This talk is about ATP-dependent Clp protease adapter protein ClpS from Rhodovibrio, and a 76-residue minibinder made against it.

Target sequence: MNEDIVTPKTDASSKTARPRMYKVLLHNDDYTPREFVVAVLYSVFGMHESKAYSVMMTAHQQGTALVAVYAKDIAETKAQEACDMARQEGHPLMLSTEPDT

Starting binder sequence: DGLTQLQLKQLIQKATWQEMQRLRKEFGVSKEQYKELYNIMNAAIDKAADVDPNDPEEIERVIQEYKDKIQEVVNQ

Co-folded model of the target and the binder:
Amino acid sequence: MNEDIVTPKTDASSKTARPRMYKVLLHNDDYTPREFVVAVLYSVFGMHESKAYSVMMTAHQQGTALVAVYAKDIAETKAQEACDMARQEGHPLMLSTEPDT
Amino acid sequence: DGLTQLQLKQLIQKATWQEMQRLRKEFGVSKEQYKELYNIMNAAIDKAADVDPNDPEEIERVIQEYKDKIQEVVNQ
């Protein structure tokens, strides 16, 4: 009998599965000042200024850039904090989350 | 399998933001049109607090309402 080896799909959780991690992505918009983008990356994500500039330039050149990877709730909260900070200053800066595989 | 209120806010924000960017790319927008588009997006985000995250028909209706408002700015 192979029942214990073939776990039902409805009970597919892995006993050793890691929490699903989520990417935070920075999107280019051509309106948000570059200095402000760097300031947000520093203040919300703790990113050193040179790294923040590099991430900002990647978004500018490629449309999007990876900012960080967190557990789901943290990724969503930090993305929204960054977006809310930008909205308070009148900028359309967008950060979003998506599963990291 | 419902959305959290934060996820709903983010969904509405992203959908309206994407529509803004599409219109800017396709038509170009004046400084005054940009301000109008930005205000519409902010209104959509604020509206999210009044939307039931477990009602997908309401969510879609609200998203489409604000996309239509955004489109109207460039139709002027």

Everything that follows, the structures as much as the verdicts on binding, was computed by a model; none of it was measured at the bench.

## Step 1: Y38→V

The first mutation was Y38→V, in the binder's second helix, and it was predicted to render the binder more potent at binding the target. Y38 had lain against the target's G90, H91 and P92, and its side chain had hydrogen-bonded to the backbone of H91. V38 kept only P92. Nearby, the binder's M41 now reached P92 as well, and Q13 touched C83. The smaller, nonpolar side chain may have made room for M41 beside the proline. V38 was carried forward.

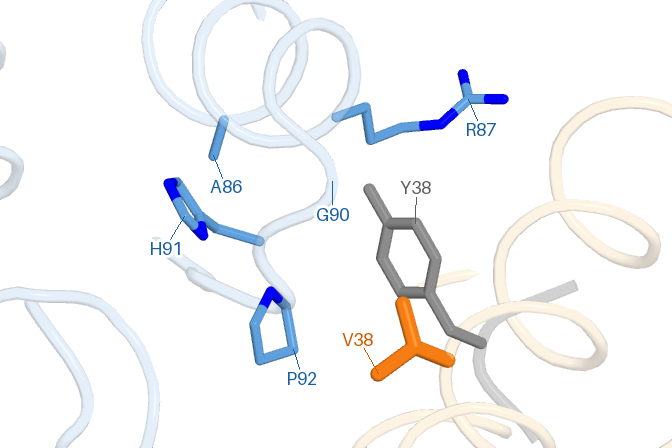
Close-up of Y38→V, with the old side chain in gray, the new one in orange and the target's A86, R87, G90, H91 and P92 in blue. These views use one predicted model apiece and draw its polar contacts as dashes; only those that persist from model to model count as bonds in the text.

## Step 2: Q10→N / K14→F

Two mutations went into helix 1 together. The binder with Q10→N / K14→F was predicted to be a far weaker hit than the running best, and was dropped. Q10 had hydrogen-bonded to the target's Q80 and to the backbone of E76; N10 only grazed Q80. F14, by contrast, gained contacts with H27, M94 and S96, where K14 had hardly met M94. Asparagine's shorter side chain probably fell short of Q10's partners, but the pair can't be separated here.

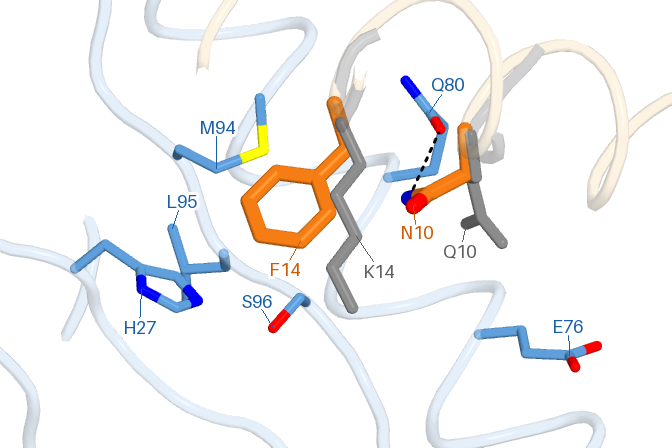
Close-up of Q10→N / K14→F, with the target's H27, E76, Q80, M94, L95 and S96.

## Step 3: I45→E

Judged against the running best, the I45→E variant's hold on the target was predicted to be looser, so I45 stayed. In helix 2, I45 had rested against the target's R87. E45 formed a salt bridge with that arginine, which sounds like a gain, but it also sat close to D84, another negative charge. That repulsion may have offset the new attraction, though the contacts alone don't settle it.

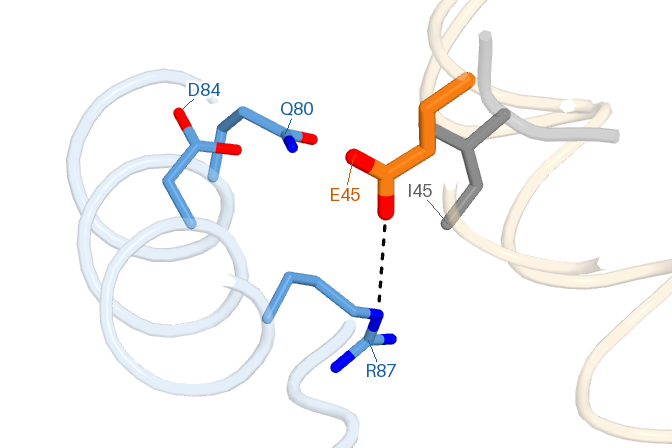
Close-up of I45→E, with the target's Q80, D84 and R87.

## Step 4: Q13→L

It seemed from the prediction that Q13→L, when placed in the running best, was unfavorable to binding. The mutation was not kept. L13 touched the same target residues as Q13 had, C83 and M94. The visible change was next door: the binder's Q10 let go of Q80 and the backbone of E76 and hydrogen-bonded to the backbone of L95 instead. Leucine gave up a polar amide on helix 1, which may have mattered, but the contacts at position 13 don't explain the drop.

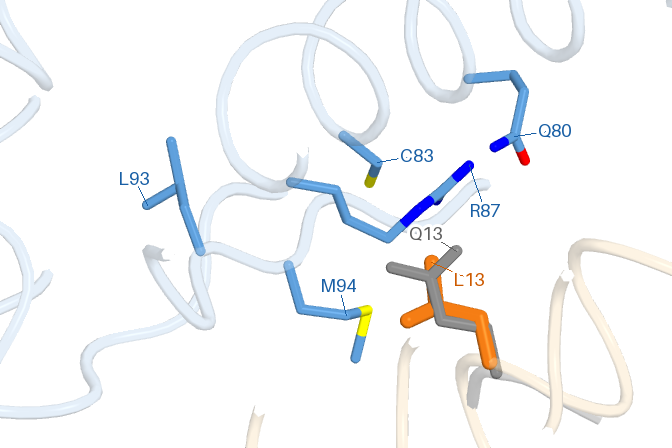
Close-up of Q13→L, with the target's Q80, C83, R87, L93 and M94.

## Step 5: Y34→F

According to the prediction, Y34→F made the binder no better or worse at holding the target, and the running best stayed as it was. Y34, in helix 2, lay against the target's Y31 and P92, and F34 did the same. The only thing removed was a hydroxyl that had shown no hydrogen bond to the target, which probably explains why so little changed.

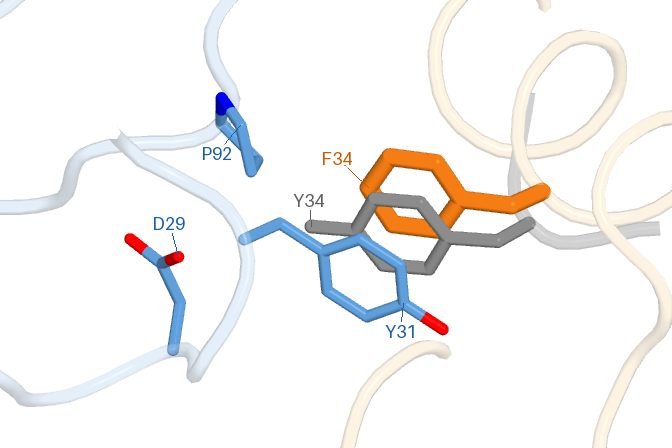
Close-up of Y34→F, with the target's D29, Y31 and P92.

## Step 6: Q10→L / R24→Y

Against the target, the Q10→L / R24→Y variant was predicted to perform far worse than the running best, which therefore stood. Q10 had held Q80 and the backbone of E76 through hydrogen bonds; R24, further along helix 1, had made a salt bridge with the target's D30 and lain against Y31. For the variant, the model didn't settle on a trustworthy bound arrangement, so there were no new contacts to read. Leucine can't hydrogen-bond through its side chain and tyrosine can't replace arginine's charge, so either loss could have hurt.

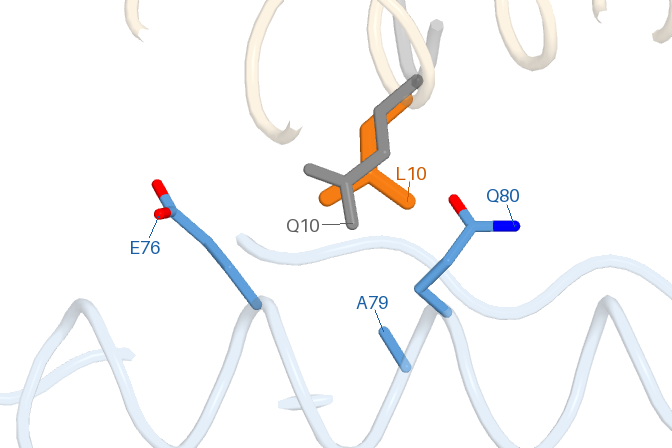
Close-up of the Q10→L mutation, with the target's E76, A79 and Q80.

## Step 7: Y34→R / V38→I

The paired mutations Y34→R / V38→I were predicted to render the binder neither more nor less potent at binding the target, and they were not adopted. R34 kept contact with the target's Y31 but lost P92, while I38 still met P92, as V38 had. Valine and isoleucine are both nonpolar and close in size, which may be why that swap cost nothing visible. Q10 again moved its hydrogen bonding to the backbone of L95, this time without a predicted loss, so that shift alone can't account for step 4.

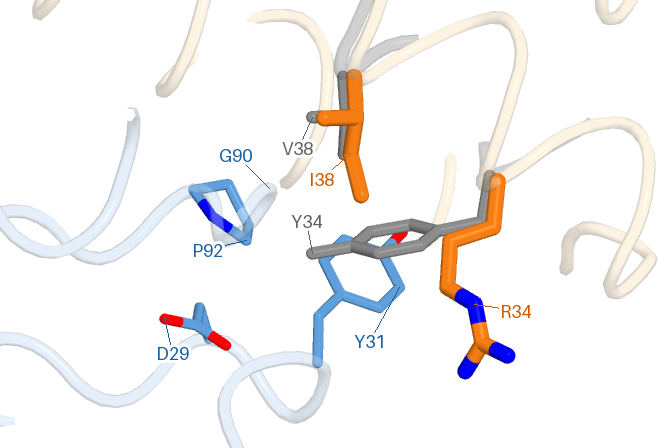
Close-up of Y34→R / V38→I, with the target's D29, Y31, G90 and P92.

## Step 8: D46→Y

The binder with D46→Y was predicted to be a weaker hit than the running best, and D46 was retained. Near the end of the helix 2 contact surface, D46 had formed a salt bridge with the target's R87. Y46 kept no lasting contact with the target, although the binder's M41 moved from P92 to R87. Tyrosine carries no negative charge to pair with the arginine, which is the likeliest reason for the drop.

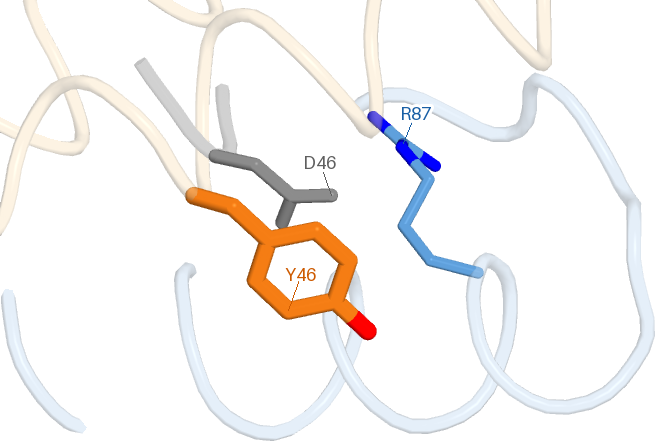
Close-up of D46→Y, with the target's R87.

## Step 9: I45→A

Judged against the running best, the I45→A variant's hold on the target was predicted to be firmer, and A45 was carried forward. Oddly, the direct contact shrank: I45 had rested against the target's R87, while A45 only brushed it. Elsewhere, the binder's Q13 gained a hydrogen bond to Q80 but lost C83, and K14 came to lie against S96. A smaller side chain may have eased crowding near R87, but the contacts only hint at that.

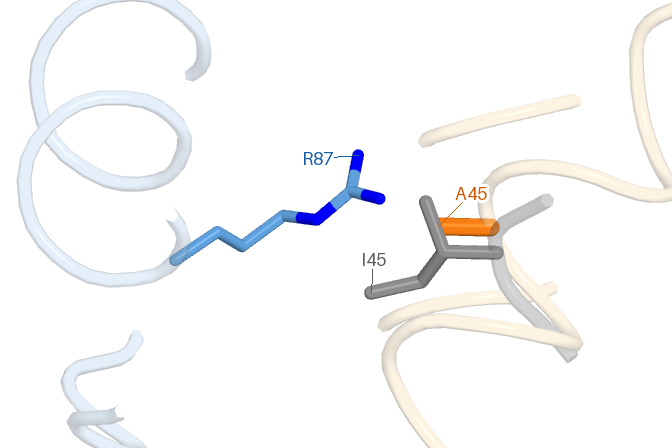
Close-up of I45→A, with the target's R87.

## Step 10: Q7→K

It seemed from the prediction that Q7→K, when placed in the running best, was strongly unfavorable to binding, and Q7 was kept. Q7, early in helix 1, had both touched the target's E76 and hydrogen-bonded to it. One might expect a positive lysine to like that glutamate, yet K7 hydrogen-bonded to T97 instead. Losing E76 is a plausible cause, and a reminder that opposite charges help only if they actually meet.

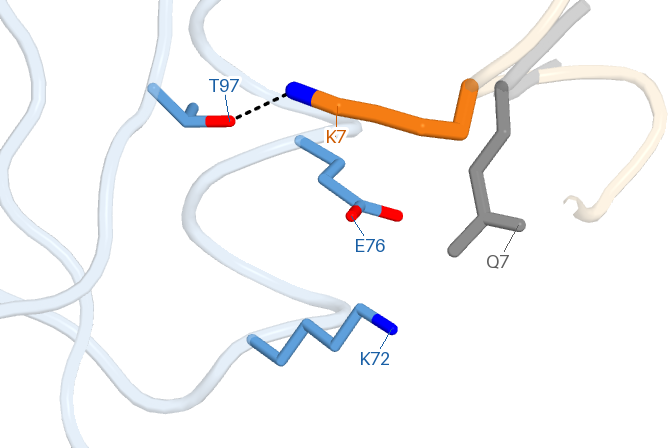
Close-up of Q7→K, with the target's K72, E76 and T97.

## Step 11: K9→L / Y34→F

According to the prediction, K9→L / Y34→F made the binder better at holding the target, and both mutations were carried forward. K9, in helix 1, had touched the target's Q80 and paired with D84, but it also sat near R87, a like charge. L9 kept Q80 and shed both charge interactions. F34 held Y31 and P92 just as Y34 had. Since Y34→F had made no difference in an earlier background, K9→L looks the likelier source of the gain, perhaps by removing the repulsion from R87.

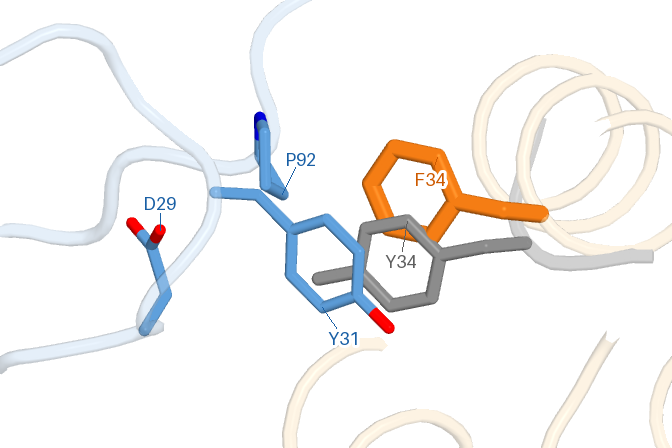
Close-up of the Y34→F mutation, with the target's D29, Y31 and P92.

## Step 12: N42→G

Against the target, the N42→G variant was predicted to perform on par with the running best, so N42 stayed. In helix 2, N42 had lain against the target's R87 and hydrogen-bonded to it through both side chain and backbone. G42, with no side chain to offer, only skimmed R87. The contacts would have suggested a loss, and they don't explain why none was predicted.

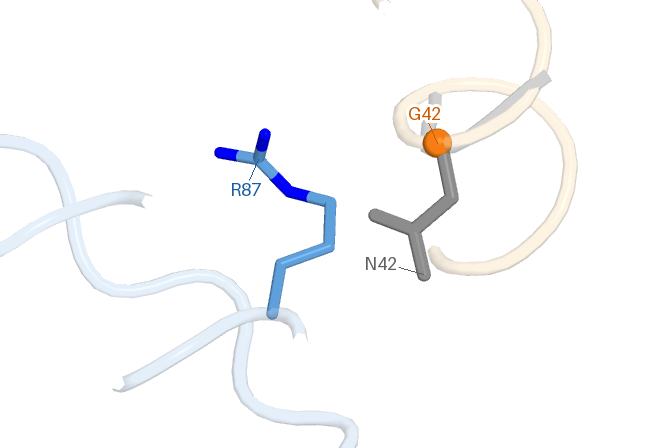
Close-up of N42→G, with the target's R87.

## Step 13: Q13→K

The mutation Q13→K was predicted to render the binder far less potent at binding the target, and it was rejected. By now Q13 was hydrogen-bonded to the target's Q80. With K13 the model gave no bound arrangement worth trusting, so its contacts can't be described. Lysine, like the leucine tried earlier, lacks glutamine's neutral amide, and that may be what this position misses.

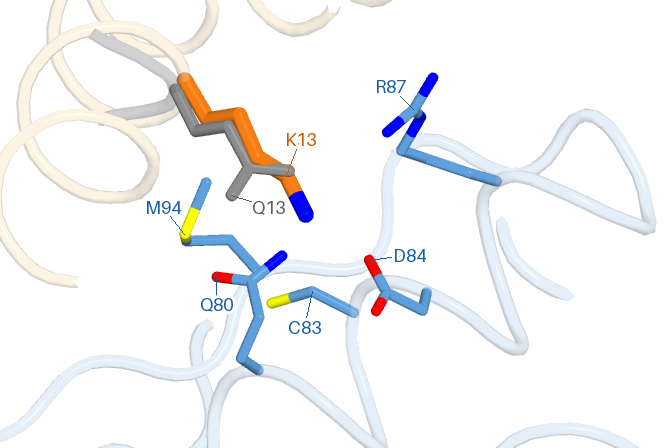
Close-up of Q13→K, the variant laid onto the earlier design's pose, with the target's Q80, C83, D84, R87 and M94.

## Step 14: L6→Y / R24→P

The binder with L6→Y / R24→P was predicted to be a far weaker hit than the running best, which remained in place. L6, near the start of helix 1, had sat against the target's E76 and Q80; Y6 kept only E76. P24 lost R24's salt bridge with D30 and its contact with Y31. The binder's Q7 also lost E76, and L9 lost Q80, while Q10 picked up S96 and T97. Proline tends to disrupt helices, which may have contributed, but the two mutations weren't separated.

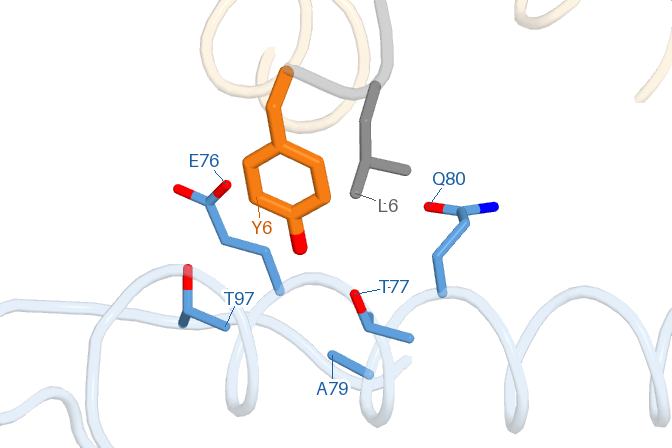
Close-up of the L6→Y mutation, with the target's E76, T77, A79, Q80 and T97.

## Step 15: K14→R / D46→N

Judged against the running best, the K14→R / D46→N variant's hold on the target was predicted to be looser, and neither mutation was kept. R14 met M94, S96 and T97 only lightly, much as K14 had met the first two. N46 lost the salt bridge with the target's R87. Asparagine is close to aspartate in size but uncharged, so the missing charge is a reasonable suspect, though the pairing leaves some doubt.

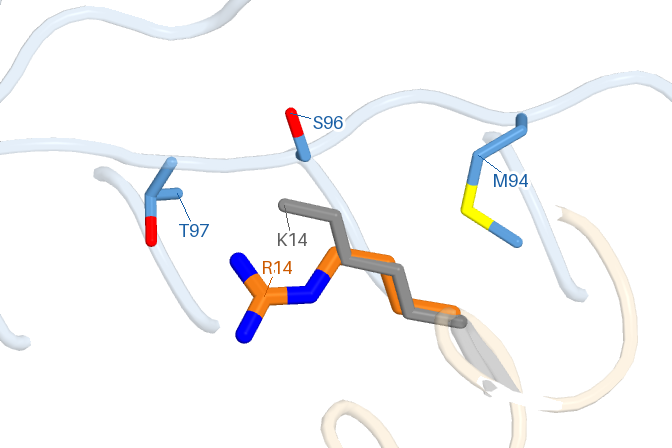
Close-up of the K14→R mutation, with the target's M94, S96 and T97.

## Step 16: D46→E

It seemed from the prediction that D46→E, when placed in the running best, was unfavorable to binding, so D46 stayed again. Glutamate keeps the negative charge, yet E46 made no stable contact with the target, and the salt bridge to R87 was gone. The binder's R24 also lost its salt bridge with D30. Glutamate's longer side chain may simply not have suited the spot.

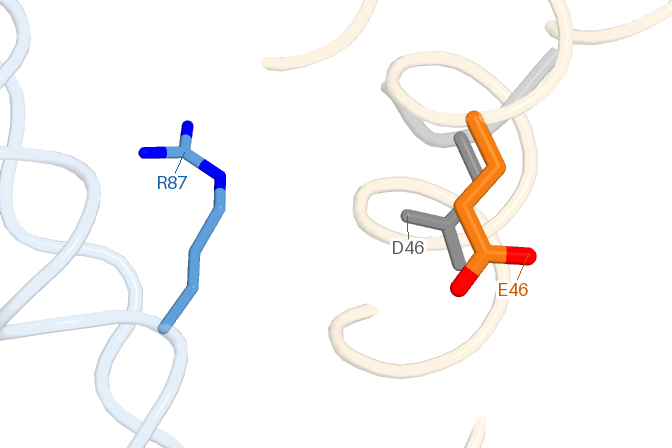
Close-up of D46→E, with the target's R87.

## Step 17: L6→W

According to the prediction, L6→W made the binder far worse at holding the target, and L6 was kept. L6 had rested against the target's E76 and Q80. The model found no reliable bound arrangement for W6, so no replacement contacts could be read. Tryptophan's bulk was probably too much for a place that leucine filled.

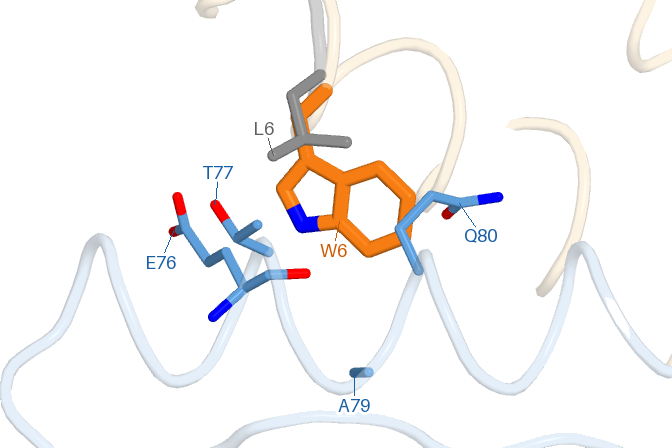
Close-up of L6→W, the variant laid onto the earlier design's pose, with the target's E76, T77, A79 and Q80.

## What this target wants from a binder

The overall best was the design from step 11, carrying K9→L, Y34→F, Y38→V and I45→A. It was predicted to bind far better than the start.

Final binder sequence: DGLTQLQLLQLIQKATWQEMQRLRKEFGVSKEQFKELVNIMNAAADKAADVDPNDPEEIERVIQEYKDKIQEVVNQ

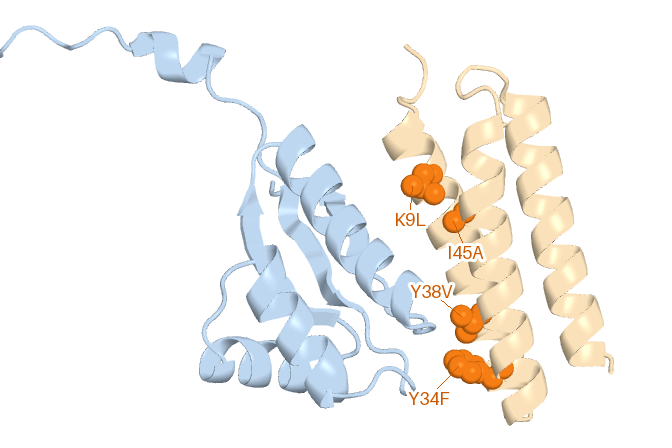
The whole final complex, with the target in pale blue, the binder in pale orange and the side chains that differ from the start as orange spheres.

Along helix 1, the predictions favor leucine at 6, against the target's E76 and Q80, and warn against large aromatics there. They favor glutamine at 7, meeting E76, and at 13, where both leucine and lysine lost ground. Q10 also looks worth keeping for its hydrogen bonds to Q80 and the E76 backbone, though it was only ever changed alongside another residue. The same doubt covers R24, which pairs with D30. A nonpolar leucine at 9 appears better than lysine near R87. W17, which touches H27, P92 and M94, was never tested.

On helix 2, the predictions favor a small alanine at 45 and aspartate at 46, whose salt bridge with R87 was lost in all three replacements. Valine at 38 was favored over tyrosine, and isoleucine seemed tolerable. Position 34 accepted phenylalanine, and arginine in a pair; position 42 accepted glycine.

The broad advice is to match the polar side chains of helix 1 to E76 and Q80, give R87 a well-placed negative charge, and avoid adding bulk or positive charge where a snug or neutral side chain already fits.